# A minibinder at the strand edge of a YCII-related protein

An arginine projects from a β-strand of the YCII-related domain-containing protein from Corynebacterium, placing a positive charge beside a stretch of backbone that another strand can pair with. Nearby loops and helices complete the site, and the binder is a 94-residue miniprotein.

Target sequence: MTNYFAVHYTYADGDQDIVRLRPAHREFLGSLKDQGKLVASGPYNDGHGSALILLQLGEHDGYHDAVELMDQDPFHQEGVLAGRRIRQWNPVINIFPSNS

Starting binder sequence: SESPEEAAIRILREAAEKYRETGDLEETARFAARKLRRLGRENPGVRFRSITVSRGNVSFNIGLKAKGLSERHRIVEEFPPDVRFTVNYSKFSR

Computed backbone of the complex, before any changes:
Amino acid sequence: MTNYFAVHYTYADGDQDIVRLRPAHREFLGSLKDQGKLVASGPYNDGHGSALILLQLGEHDGYHDAVELMDQDPFHQEGVLAGRRIRQWNPVINIFPSNS
Amino acid sequence: SESPEEAAIRILREAAEKYRETGDLEETARFAARKLRRLGRENPGVRFRSITVSRGNVSFNIGLKAKGLSERHRIVEEFPPDVRFTVNYSKFSR
Repeated sequence: MTNYFAVHYTYADGDQDIVRLRPAHREFLGSLKDQGKLVASGPYNDGHGSALILLQLGEHDGYHDAVELMDQDPFHQEGVLAGRRIRQWNPVINIFPSNS
Repeated sequence: SESPEEAAIRILREAAEKYRETGDLEETARFAARKLRRLGRENPGVRFRSITVSRGNVSFNIGLKAKGLSERHRIVEEFPPDVRFTVNYSKFSR
């Protein structure tokens, strides 16, 4: 059974630290993809400087494991996020591929 | 006198009262963040890196843009009814 987590990021408008660190952040997301832990990630297209990251973790991974994982993000490590919200959610209607 | 860690804990206690009044993790985190930024400006020997406010399986975290970080430390406090505060910070030990 897969446990899913929604991670919402908020960025300060025009924040050059976000621009500078974006490549390292994308590398971190690439590592999550390679580990099979990322469902999808992308910015909201409403101009408000925010993004959604969807995680898929194992059945024994709880909320705290998701937090510990996302704490490794260079954005978090460098303290540049204007906000980060993490919530577990249940995709009751679910078309995501089965993880390996 | 009050250490920066003791001052941070006092700020978290104040933030817990804000949470009791509002029930809002983000509003509480922003309240704590403002006071921790001021505390950091007043105490050059510490840098506050982030503040997390959580209850149950929901959290809100704010980065405080700390730079030049060598020793990493954490304050974890819980106040009724199970609101948890986590402050990550660094100290300069040289």

All structures and outcomes here are computed, so each verdict describes the quality of a predicted interface that no experiment has checked.

In the starting model, the binder's second strand runs along target residues L81 to R87, a stretch that includes that arginine, R85. Each variant is made from the parent, meaning the best design so far, and replaces it only by ranking better. Changes always refer to binder residues.

## Charged side chains around the paired strands

The first variant is R49->L/R72->T. In the parent, R49 on the binder's first strand hydrogen-bonds to the backbone of target Q77, and R72 on its third strand also bonds to Q77. The variant ranks far worse, and the model cannot place it reliably on the target. Leucine has no side-chain donor and threonine has little reach, so losing the hold on Q77 is a plausible cause, though the two changes cannot be judged separately.

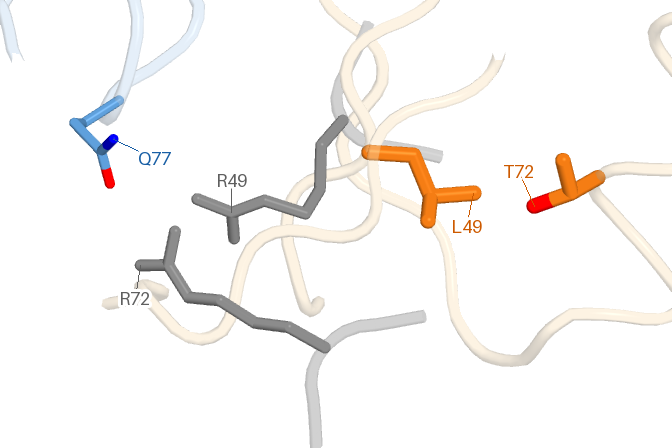
R49->L/R72->T near target Q77, with old side chains in gray, new ones in orange and target residues in blue. In every panel, a dashed line is a polar contact in that particular model; the description keeps to bonds found in a majority of the models.

K65->E alters the loop after the binder's second strand. The lysine forms salt bridges with target D15 and D17, rests against D17 and V80, and pairs its backbone with G79. By the model, this variant is far less likely to bind. No dependable arrangement emerges, probably because glutamate brings a negative charge to an already acidic patch.

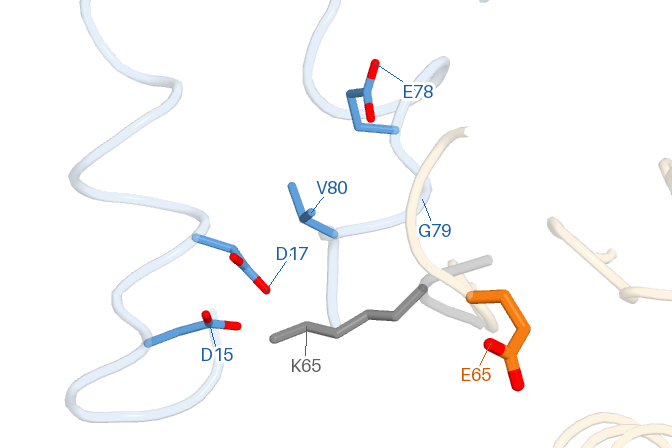
K65->E laid onto the parent's pose, with target D15, D17, G79 and V80.

E26->R reverses a charge on the binder's second helix, where the glutamate forms a salt bridge with target R85. The modelled interface deteriorates. The new arginine only grazes R85, and the likely cost is an attraction exchanged for two like charges.

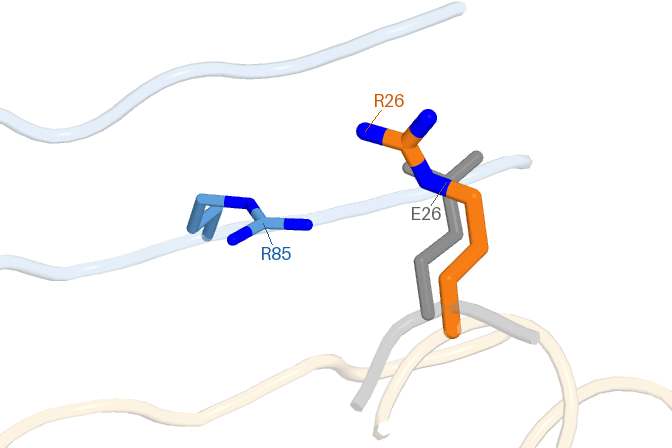
E26->R beside target R85.

## The strand edge and its supports

F60->E falls in the middle of the binder's second strand, where the phenylalanine lies across target G83, R84 and R85. The result is a poorer predicted binder, with no trustworthy placement. A flat ring can cover the backbone exposed at a glycine and the aliphatic stems of arginines, whereas glutamate probably provides too little nonpolar surface, even with positive charges nearby.

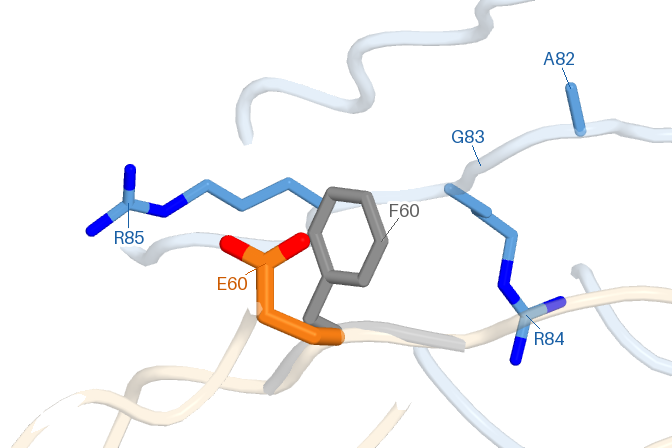
F60->E with target A82, G83, R84 and R85.

G63->D adds a side chain at the end of that strand, where the glycine shares a backbone hydrogen bond with target L81. The variant ranks about level with the parent and is not kept. Aspartate preserves the pairing, adds hydrogen bonds to target H76 and the L81 backbone, and nestles against H76, G79, V80 and L81. Meanwhile binder L64 loses its backbone bond to target G79, so gains and losses may cancel.

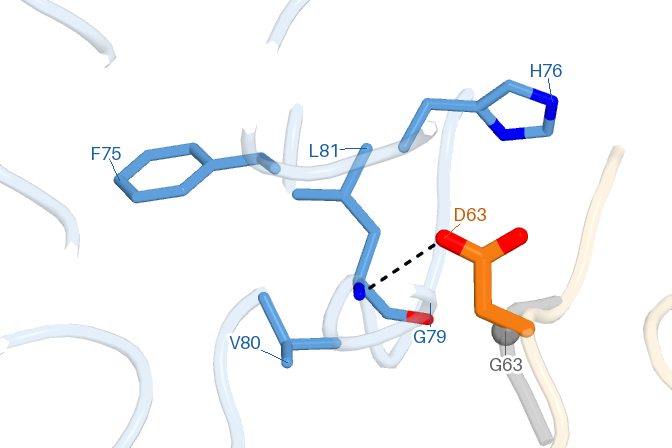
G63->D among target H76, G79, V80 and L81.

G63->M puts a longer, nonpolar side chain on the same glycine opposite target L81. The modelled interface deteriorates sharply, and the binder's position becomes uncertain. Since aspartate is tolerated, glycine itself is not essential. More likely, this corner accepts a short group that can hydrogen-bond but lacks room for methionine.

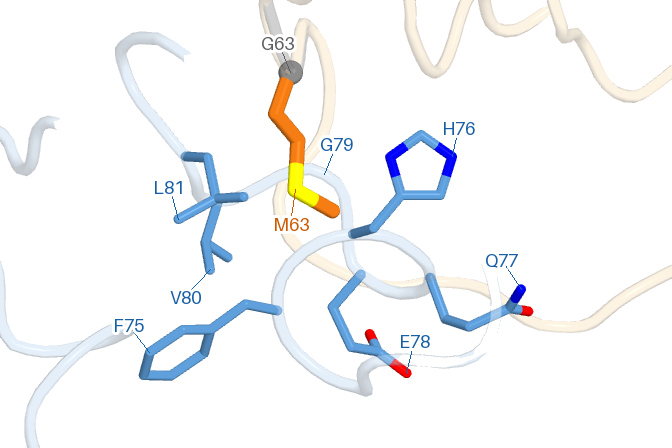
G63->M laid onto the parent's pose, beside the target stretch from F75 to L81.

R30->P replaces an arginine on the binder's second helix that hydrogen-bonds to the backbone of target A82. This variant ranks worse. Proline makes no consistent contact with the target. It cannot donate the lost bond and may also distort the helix.

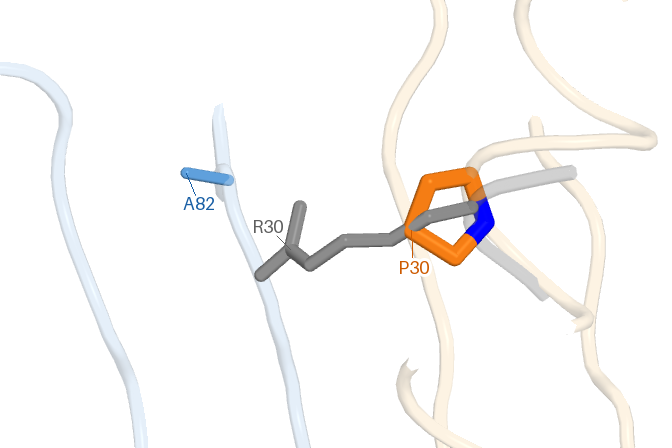
R30->P near target A82.

L64->T changes the loop residue whose backbone bonds to that of target G79. It gives a much poorer predicted binder, which the model cannot dock with confidence. Threonine could make the same backbone bond, so the contacts do not explain the result. Perhaps leucine helps hold the binder's loop in shape.

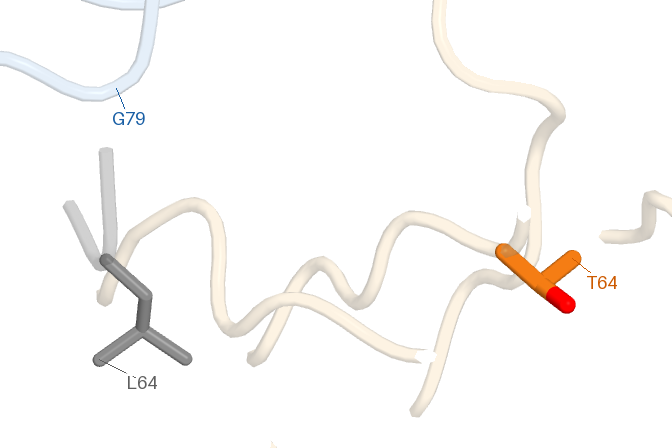
L64->T laid onto the parent's pose, with target G79.

## The flanks of the paired strands

E26->Y/V58->W introduces two aromatic residues. In the parent, E26 pairs with the charge of target R85, while V58 on the second strand leans on target R87. The model rates the variant less likely to bind. Tyrosine has no lasting target contact, and tryptophan only brushes target Y63, I86 and R87. The added bulk seems not to repay the lost salt bridge, although either change could contribute.

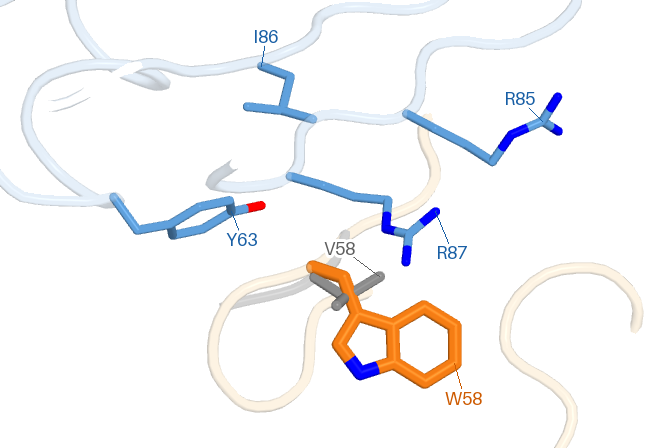
V58->W with target Y63, R85, I86 and R87.

N57->G/K67->D alters the loops at both ends of the binder's second strand. N57 rests on target Y63, and K67 sits near the like charge of target R20. The pair ranks far worse, leaving no reliable complex to inspect. An acid near R20 looks favorable on charge alone, but lost packing on Y63 or altered loop shapes may outweigh that. Neither change is tested alone.

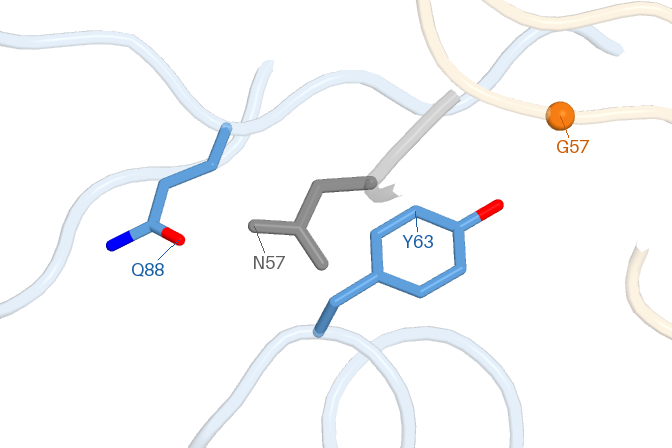
N57->G laid onto the parent's pose, near target Y63 and Q88.

R72->H shortens the third-strand residue that hydrogen-bonds to target Q77. The ranking is essentially unchanged, and the parent keeps its arginine. Histidine makes no persistent contact, so this bond appears dispensable. That hints that the earlier R49->L/R72->T result owes more to position 49, or to losing both arginines, though threonine and histidine need not behave alike.

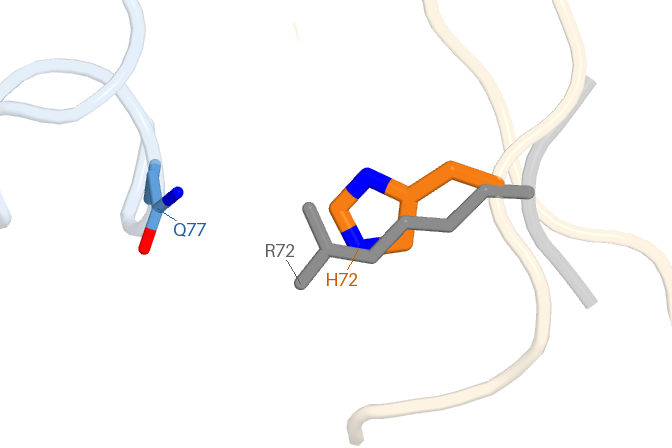
R72->H near target Q77.

E26->W puts a large ring in place of the glutamate that pairs with target R85. This is a poorer predicted binder. Tryptophan only skims target A82, while binder R49 loses its bond to the target Q77 backbone and binder F60 no longer covers target G83. Every replacement tried at position 26 removes the acid facing R85, which suggests a shared cause.

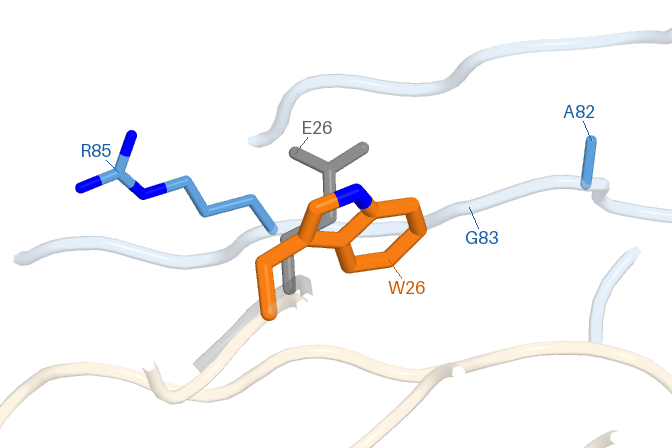
E26->W with target A82, G83 and R85.

## Along the second strand and its loop

N61->S trims a second-strand residue whose backbone pairs with target R84. The modelled interface improves, and this variant becomes the parent. Serine keeps the same backbone bond, so the contacts offer no clear explanation. It may simply suit the strand better than asparagine does.

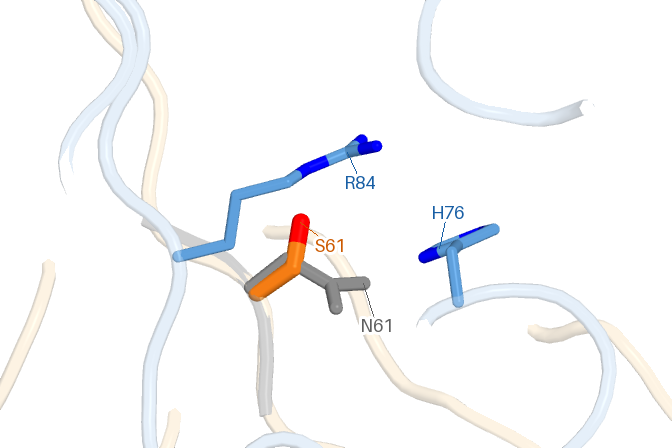
N61->S with target H76 and R84.

K65->W returns to the lysine that bridges to target D15 and D17, touches V80 and shares a backbone bond with G79. By the model, binding becomes less likely. Tryptophan retains the G79 and V80 contacts but gives up the salt bridges, and a new hydrogen bond from binder N57 to target Q88 does not make up the difference. Together with K65->E, this suggests that the positive charge matters: removing it is costly, and reversing it appears more so.

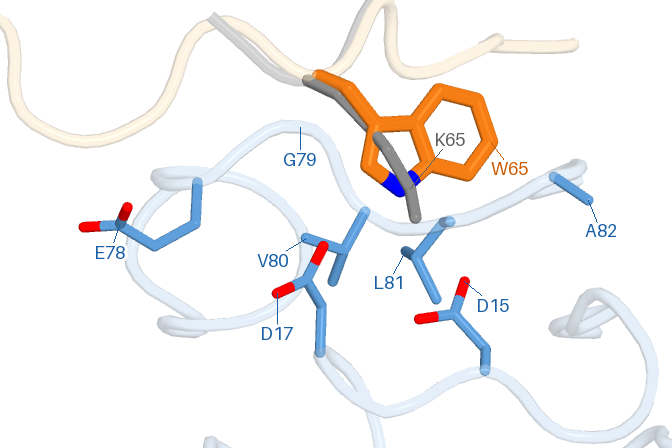
K65->W with target D15, D17, G79 and V80.

V58->D places an acid on the second strand, where valine in this parent has only glancing contact with target Y63, R85, I86 and R87. The variant ranks far better and is carried forward. Aspartate forms a salt bridge with target R85, while binder E26 loses its own. R85 thus changes partners, and the likely advantage is geometric, with a short acid held directly on the paired strand.

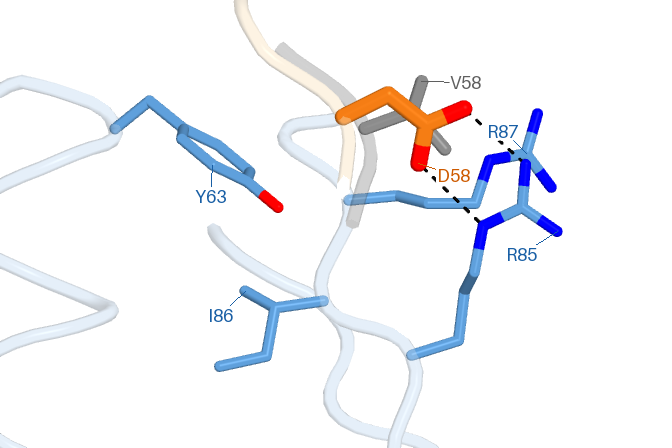
V58->D among target Y63, R85, I86 and R87.

## The binder's sheet and the scaffold behind it

T52->M/I62->V changes the binder's first and second strands. T52 just reaches target H76, and I62 lightly touches target L81 and A82. The result is a better predicted binder, and both changes join the parent. Methionine settles against target V67, valine keeps the faint contacts of isoleucine, and binder R30 regains a bond to the backbone of target A82. The new hydrophobic contact is a plausible reason, but the credit belongs to the pair.

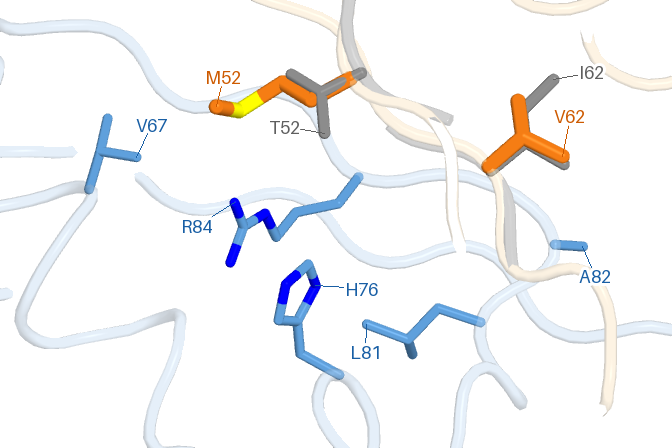
T52->M/I62->V with target V67, H76, L81 and A82.

D58->L swaps the aspartate paired with target R85 for a nonpolar residue of similar shape. The modelled interface deteriorates, so aspartate stays. Leucine makes only marginal contact with target Y63, and binder E26 resumes its salt bridge with R85. This supports the inference that an acid at position 58 serves R85 better than one at position 26 alone.

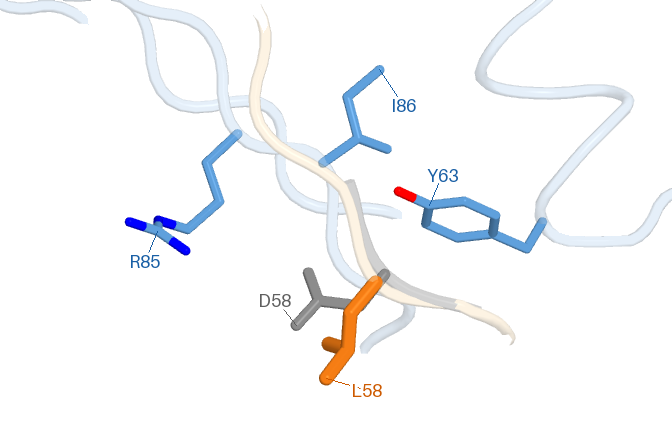
D58->L with target Y63, R85 and I86.

I9->R/Y89->F alters the binder's first helix and fourth strand, where neither residue keeps contact with the target. The variant is about as likely to bind as its parent, by the model, and is not adopted. The new residues also stay out of the interface, which probably explains the even result. Binder R49 loses a salt bridge with target E78 at no evident net cost.

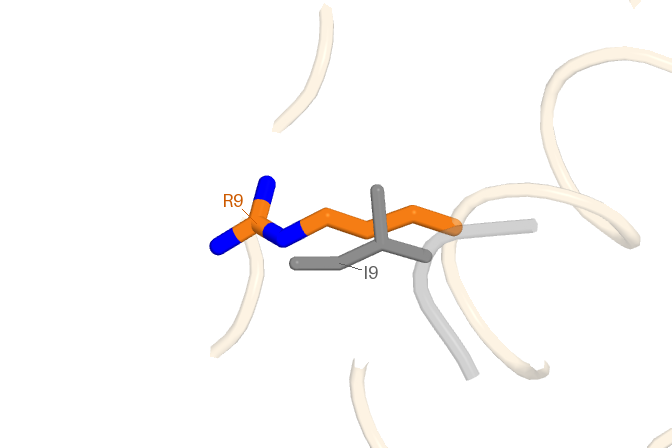
I9->R, with no target residue close enough to be drawn.

## The interface as a whole

The best design carries T52->M/V58->D/N61->S/I62->V. It ranks far better than the starting design, and its interface is predicted with confidence.

Final binder sequence: SESPEEAAIRILREAAEKYRETGDLEETARFAARKLRRLGRENPGVRFRSIMVSRGNDSFSVGLKAKGLSERHRIVEEFPPDVRFTVNYSKFSR

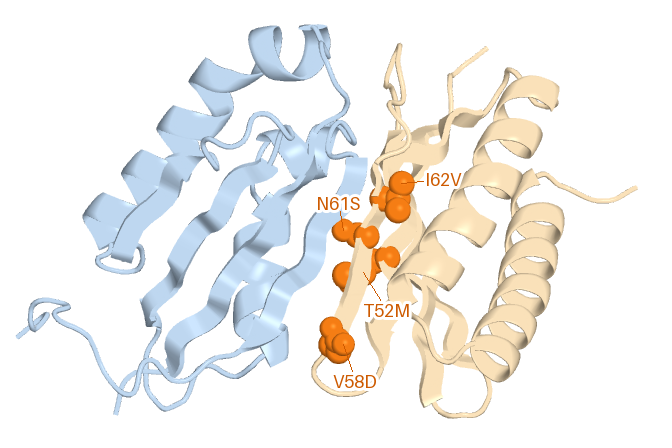
The whole final complex, with the target in pale blue, the binder in pale orange and the side chains that differ from the start as orange spheres.

The predictions favor a binder that pairs its backbone with the target's edge from G79 to R85, using binder positions 59 to 65. Along that strand they favor aspartate at 58 for target R85, an aromatic ring at 60 over target G83 to R85, and serine at 61, which in the final model also hydrogen-bonds to target R84. Position 63 suits glycine or a short polar residue, followed by leucine at 64 and a positive charge at 65 for target D15 and D17.

Around this core, the favored design keeps binder N57 and S59 against target Y63, with arginines at 30 and 49 reaching the backbone of target A82 and Q77. Methionine at 52, tested only together with valine at 62, covers target V67. Binder R72 contacts target Q77 and E78, although histidine is tolerated there in the starting design.

The models argue against leaving target R85 without an acidic partner, placing an acid at binder position 60 or 65, or trading a salt bridge for aromatic bulk. They also disfavor a long nonpolar side chain at 63, threonine at 64 and proline in the helix at 30.